# Side-chain swaps in a nanobody against a bacterial transposase domain

The target was a bacterial IS111A/IS1328/IS1533 transposase N-terminal domain-containing protein, possibly just one domain of it: MRKQANTKKDRATARDIILISKIYQSFEALEETLGKLKLEEPLFITHVAKKSFAEIIFKNIDEAEQKKLQEECRKKLN

The starting binder was a nanobody (VHH): QVQLQESGGGLVQAGGSLRLSCAASGSTTRIKNMGWYRQAPGKQREFVAISSLGSAGYAGSVKGRFTISRDNAKNTVYLQMNSLEPEDTAVYYCNVLLFFQEYWGQGTQVTVSA

This is the structural model for those sequences.
């Protein structure tokens, strides 16, 4: 109840957005490397983990923060 | 803002082959990953194959029988399914994960008869 009711601790800050974007990009880099090595099961596991991570993050932040996170992630891919 | 449309499902006898297609439209310029999942009646949706930056990964149950391929110019992913078994019967879904957001197609039914 206390953990569920304390939504302030679940909000992302600007620093958190940068770090969370780096985690997502690290999953993508790992997927790429595992694919090149043809390590199919590790690639599958990594992809599932990336999906779970993304889902959990998005469920816990508002639409404005979601857009900022996507924009930060997009910049790094350039 | 990504729409996915699957096609190519149908009824086939065991040992047969089918080729599924999934075309992505909308805001597609940064799509890196396109994949296939499936859901049999009464079971959880499960991973089948992923195409990621020109690489591929497969679930163990389909390795050697299924091949994922991609036409980046058309933003289309394909799943070639060979040596089909009745256990492959499921609705097959196309999936894209783009900048933390998942997109799913409506699914295409594959039925493999004994």
């Amino acid at each position: 109840m206390r953990k569920q009711a304390n939504t302030k601790k679940d909000r992302a800050t600007a620093r958190d957005i940068i770090l969370i974007s780096k985690i997502y990009q690290s999953f993508e880099a790992l997927e790429e490397t595992l694919g090149k090595l043809k390590l199919e099961e590790p690639l599958f596991i990594t992809h599932v983990a990336k999906k779970s991570f993304a889902e959990i993050i998005f469920k816990n932040i508002d639409e404005a923060e979601q857009k900022k996170l996507q924009e930060e992630c997009r910049k790094k891919l350039n | 803002q990504v729409q996915l449309q699957e096609s190519g499902g149908g009824l086939v006898q065991a040992g047969g082959s089918l080729r599924l297609s999934c075309a992505a439209s909308g805001s597609t310029t940064r799509i890196k990953n396109m994949g296939w999942y499936r859901q049999a009646p009464g079971k959880q949706r499960e991973f089948v194959a992923i195409s990621s930056l020109g690489s591929a990964g497969y679930a163990g149950s389909v390795k050697g029988r299924f091949t994922i391929s991609r036409d980046n110019a058309k933003n289309t992913v394909y799943l070639q399914m060979n040596s089909l078994e009745p256990e492959d019967t499921a609705v097959y879904y196309c999936n894209v994960l783009l900048f933390f957001q998942e997109y799913w197609g409506q699914g295409t039914q594959v039925t493999v008869s004994a």

The site was mostly helical. Binder CDR3 lay among target I20, Y24 and residues from K50 to L77, while CDR2 faced the stretch from target E32 to H47. All structures and binding changes here are a model's predictions, not experimental observations. Numbering is sequential along each chain, and residues belong to the binder unless labelled as the target's.

## The CDR3 tip

The first trial was F100R. F100 sat among target I20, Y24, F53, A54, I57, F58, L69 and C73. With F100R engineered in, the target was predicted to find the nanobody a far looser partner than the starting design. No reliable bound arrangement emerged, probably because this hydrophobic pocket offered nothing to offset burying a charge.

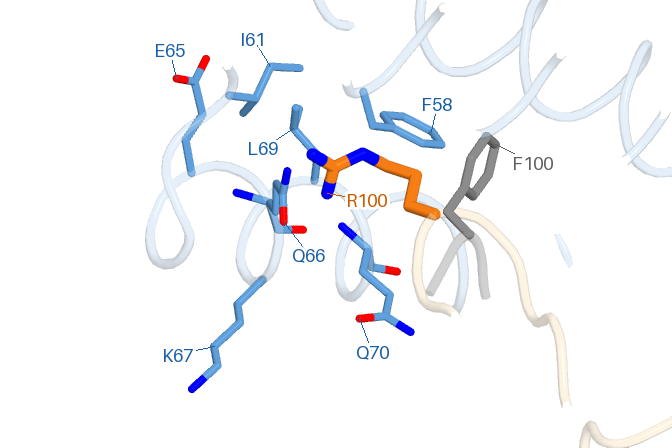
F100R near target F58, L69 and Q70, with the old side chain gray, the new one orange and target residues blue. Throughout, dashed lines are the polar contacts of just the one model drawn; the text follows the consensus of the predictions, so the two can differ.

## CDR1, CDR2 and the base of CDR3

T29E changed a CDR1 residue with no lasting target contact. The way I read the prediction, it was a gain for binding, and it became the current lead. E29 made no consistent contact either, but R30 gained a hydrogen bond to the target R74 backbone, while F99 left target L77. The benefit may have been indirect, through loop position or charge.

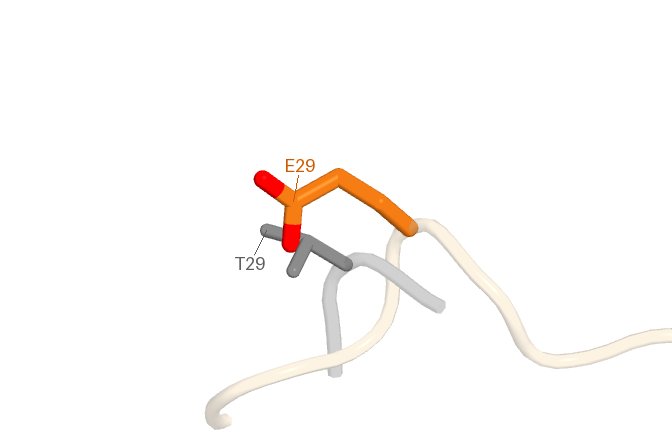
T29E, with no target residue close enough to draw.

L53K replaced a CDR2 leucine that had no stable contact in the current lead. When it was introduced, predicted binding was essentially unchanged, so L53 stayed. K53 formed a salt bridge with target E32, but exposed ion pairs often barely repay the water they displace.

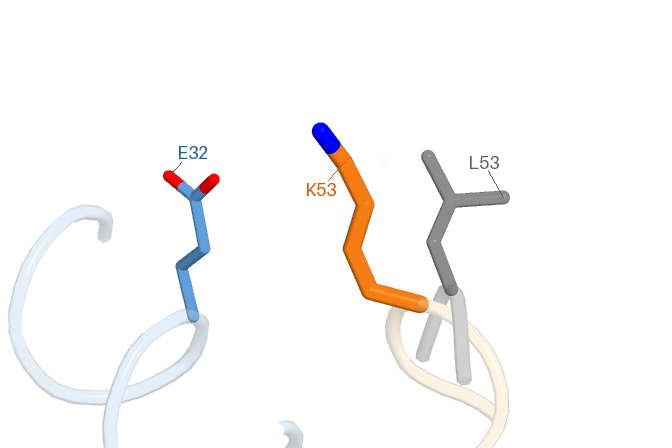
L53K beside target E32.

L97I altered a CDR3 residue resting against target Y24, K50 and K51. Against the current lead, it was computed to be weaker. I97 lost target K50, and R30 lost its hydrogen bond. Branching nearer the backbone probably fitted this surface less well.

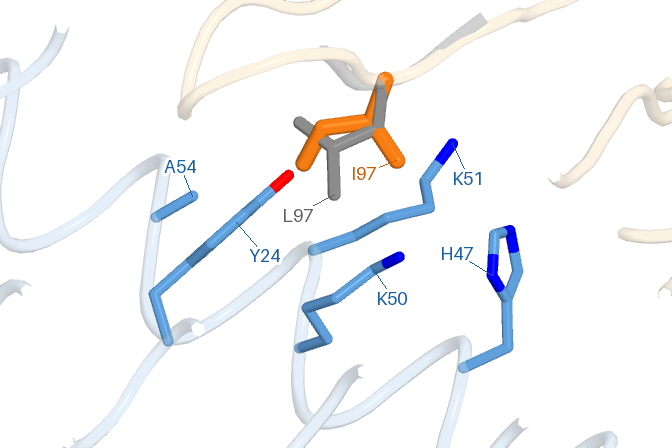
L97I among target Y24, H47, K50, K51 and A54.

I50E/S55G changed CDR2 residues touching target H47 and G35, respectively. Following these swaps, modelled binding was about the same, and neither was kept. E50 hydrogen-bonded to target H47, G55 only grazed target L43, and E29 paired with target R74 as R30's hydrogen bond disappeared. Gains and losses may have cancelled.

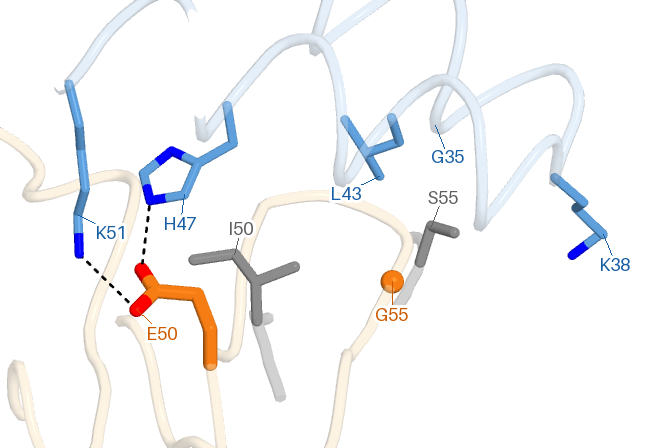
I50E/S55G with target G35, K38, L43, H47 and K51.

R30G/A56S replaced the arginine bonded to the target R74 backbone and an alanine skimming target E40. With both engineered in, the target was expected to find the nanobody a tighter partner, and this became the current lead. G30 and S56 made only glancing contacts, but E29 and F99 settled against target L77. Glycine may have let CDR1 relax, though neither swap was tested alone.

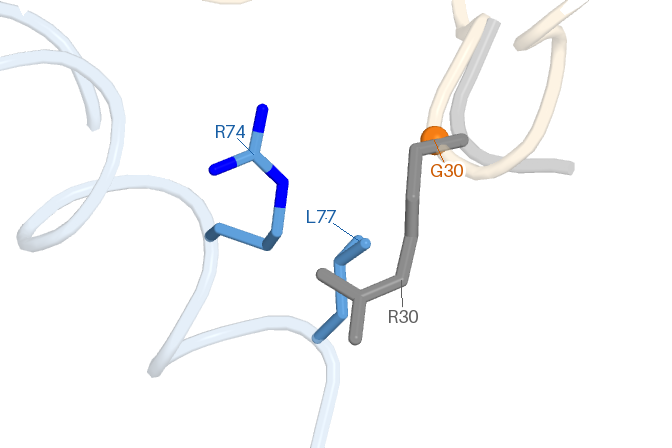
R30G near target R74 and L77.

S55V/G57S changed a serine lying against target G35 and a glycine with no persistent contact. As I read it, the pair was a predicted gain, and both entered the current lead. V55 met target E40 and L43, S57 and I50 reached target F44, and L53 reached target E31, although N95 lost a hydrogen bond to target K51. Together, the swaps probably seated CDR2 more snugly.

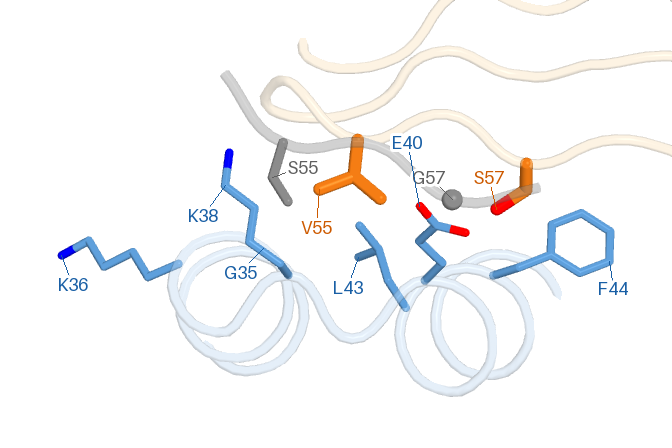
S55V/G57S near target K38, E40, L43 and F44.

## Along CDR3 and across to CDR2

L97F enlarged the leucine, which now contacted target H47, K50 and K51. When it went into the current lead, predicted binding weakened. The ring reached target Y24 and A54, but F100 lost its backbone hydrogen bond to target Y24, and E102 approached the like-charged target E55. The extra bulk probably nudged CDR3 out of place.

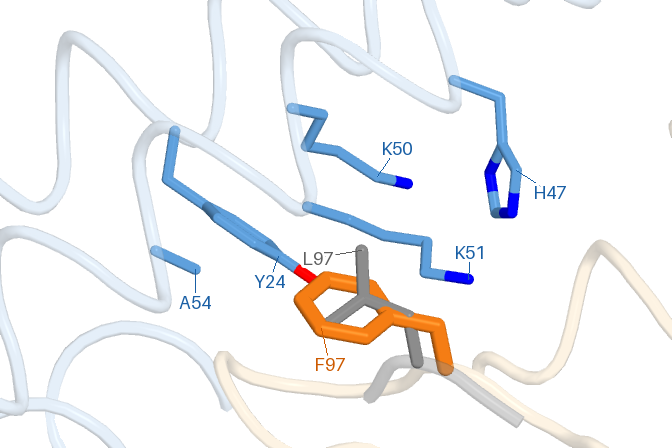
L97F among target Y24, H47, K50, K51 and A54.

Q101V replaced a glutamine that just brushed target F58 and Q70. Compared with the current lead, it was modelled as equivalent, so Q101 stayed. V101 leaned on target F58, apparently too peripheral a contact to matter.

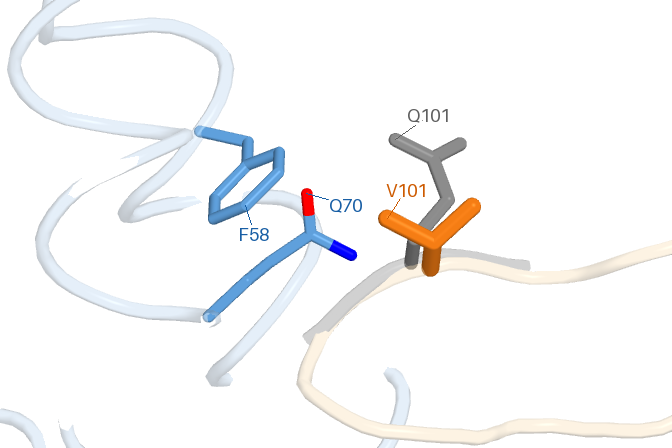
Q101V beside target F58 and Q70.

V55T/F99T changed the valine against target E40 and L43, and a phenylalanine covering target Q70, C73, R74 and L77. Following these swaps, computed binding was reduced. T99 retained the backbone hydrogen bonds to target Y24 and Q70 but covered only C73, while T55 shifted to target G35. Lost hydrophobic coverage was the likely cost, though either swap could have been responsible.

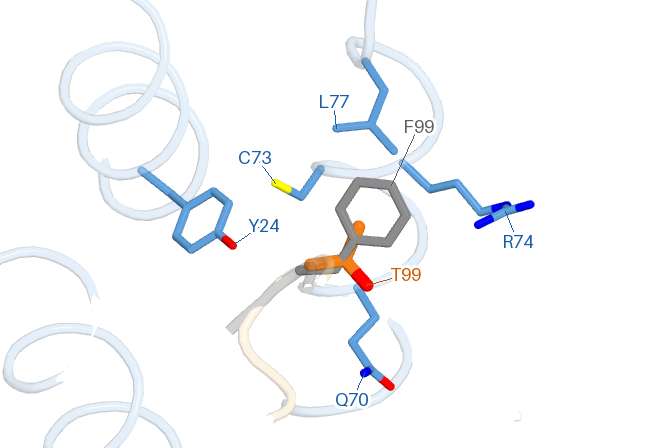
F99T with target Y24, Q70, C73, R74 and L77.

## CDR2 and CDR1 around target E40 to H47

S57H enlarged the serine touching target F44. With it engineered in, the target was predicted to find the nanobody a tighter partner, and it joined the current lead. H57 lay against target E40 and F44 and hydrogen-bonded to E40. Histidine plausibly suited both, offering a polar nitrogen to the acid and a flat face to the aromatic ring.

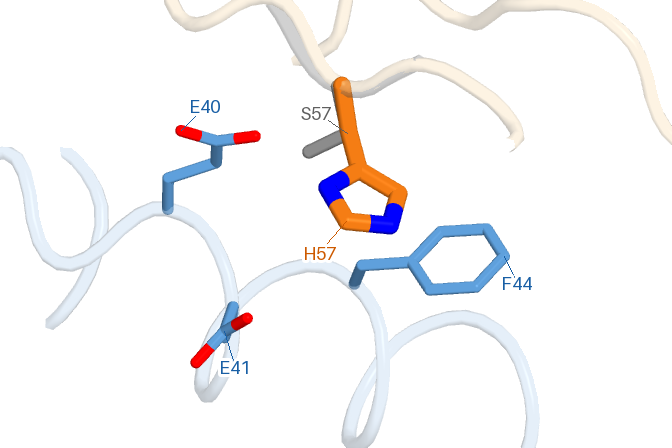
S57H beside target E40, E41 and F44.

H57A removed that ring from between target E40 and F44. By my reading, it was a predicted loss for binding. A57 still touched target E40 but lost the hydrogen bond and target F44, and I50, V55 and L97 also shed contacts. The histidine seemed to steady its neighbors too.

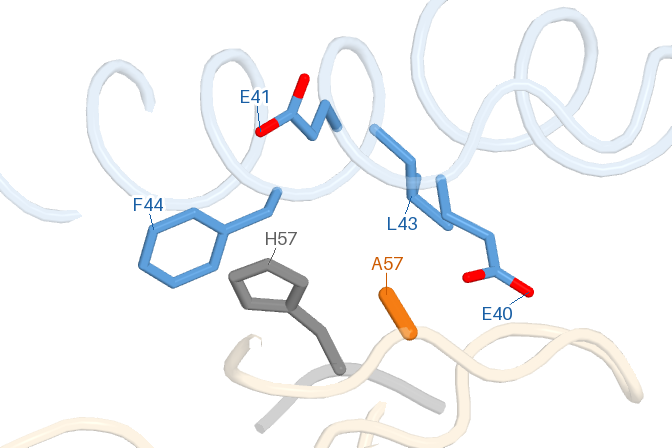
H57A near target E40, E41, L43 and F44.

E29N/N33L changed a glutamate that by now had no regular contact and an asparagine against target H47. When the pair entered the current lead, modelled binding weakened. N29 touched target L77 and L33 kept target H47, but I50 lost that histidine and H57 moved from target E40 to E41. Disturbed CDR2 contacts may explain the drop, which could not be pinned on either swap.

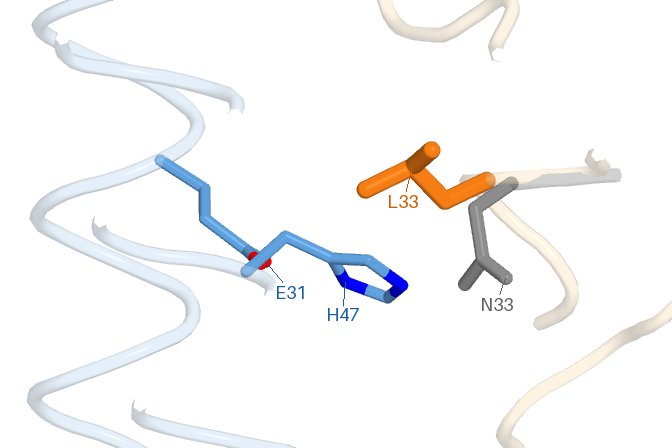
N33L beside target E31 and H47.

S56A/H57G replaced the serine skimming target E40 and the histidine engaging target E40 and F44. Against the current lead, the prediction was far weaker. A56 still grazed target E40, G57 held no contact, and V55 lost target K38. Given H57A, I suspect the missing ring mattered most, perhaps compounded by glycine's flexibility, but S56A may have contributed.

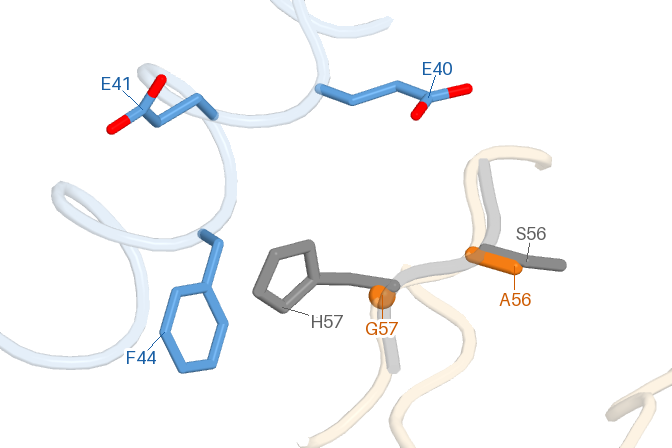
S56A/H57G near target E40, E41 and F44.

## The CDR2 rim and the base of CDR3

S56V changed only the serine at the fringe of target E40. Following it, predicted binding was essentially unaltered, and S56 stayed. V56 was just as distant, so its added hydrophobic surface probably went unused.

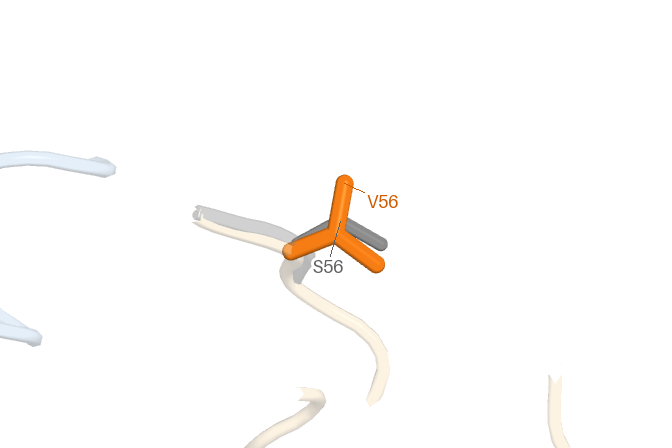
S56V, with no target residue near enough to show.

Y58R/L97S replaced a tyrosine now only brushing target E40 and the leucine against target H47, K50 and K51. With both engineered in, the target was expected to find the nanobody a looser partner. R58 gained a salt bridge to target E41 and touched target F44, but S97 only skimmed its surroundings, and I50, L53 and V55 lost contacts. Serine was probably too small, although Y58R was never tested separately.

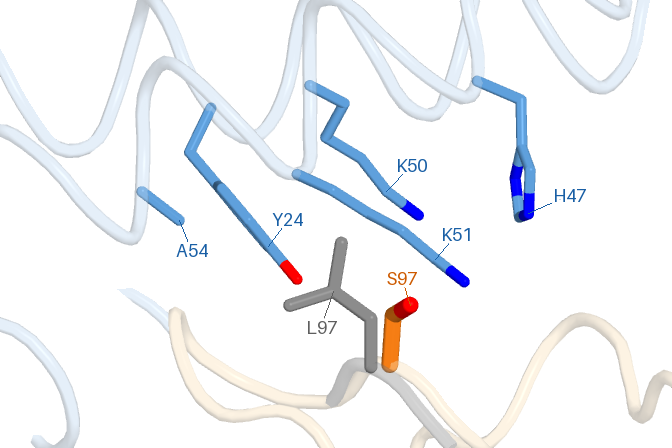
L97S among target Y24, H47, K50, K51 and A54.

S56F put a large ring in place of the serine near target E40. As I saw the prediction, it was a non-event for binding, and it was not kept. Even F56 hardly reached target E40, suggesting that this position mostly faced solvent.

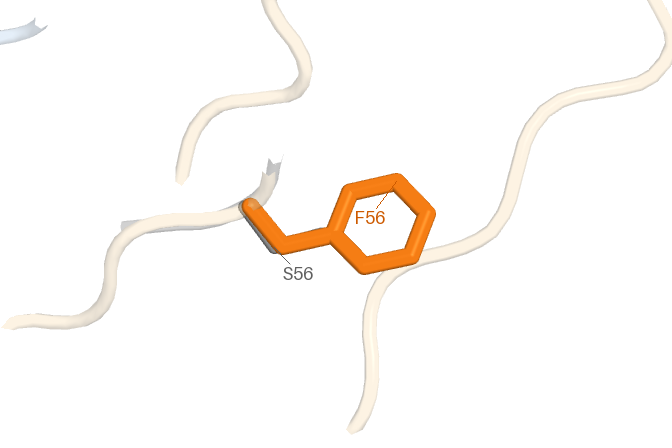
S56F, with no target residue within drawing range.

## What this target wants

The best design carried T29E/R30G/S55V/A56S/G57H and was predicted to bind far better than the start, with a confidently modelled interface: QVQLQESGGGLVQAGGSLRLSCAASGSTEGIKNMGWYRQAPGKQREFVAISSLGVSHYAGSVKGRFTISRDNAKNTVYLQMNSLEPEDTAVYYCNVLLFFQEYWGQGTQVTVSA

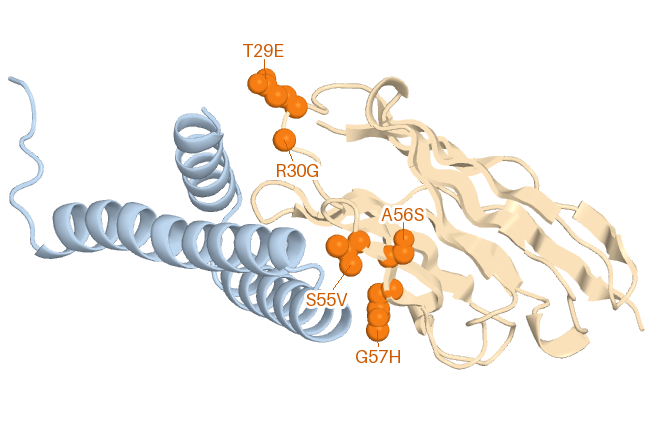
The final complex, with the target pale blue, the binder pale orange and side chains differing from the start as orange spheres.

In CDR3, the predictions favored keeping F100 in the hydrophobic pocket, F99 over target Q70, C73 and R74, and leucine at 97, where both isoleucine and phenylalanine fared worse. Y37 and E102 bonded with target K51 and F47 touched target F44, though none was varied.

In CDR2, they favored histidine at 57, bridging target E40 and F44, with a small hydrophobic valine at 55. V55, like G30 in CDR1, was supported only in combination, whereas E29 helped alone for reasons the contacts left unclear. Positions 53, 56 and 101 tolerated the swaps tried without a predicted benefit.

The predictions argued against putting a charge in the F100 pocket, reshaping L97, shrinking H57, or counting on new surface salt bridges to strengthen binding.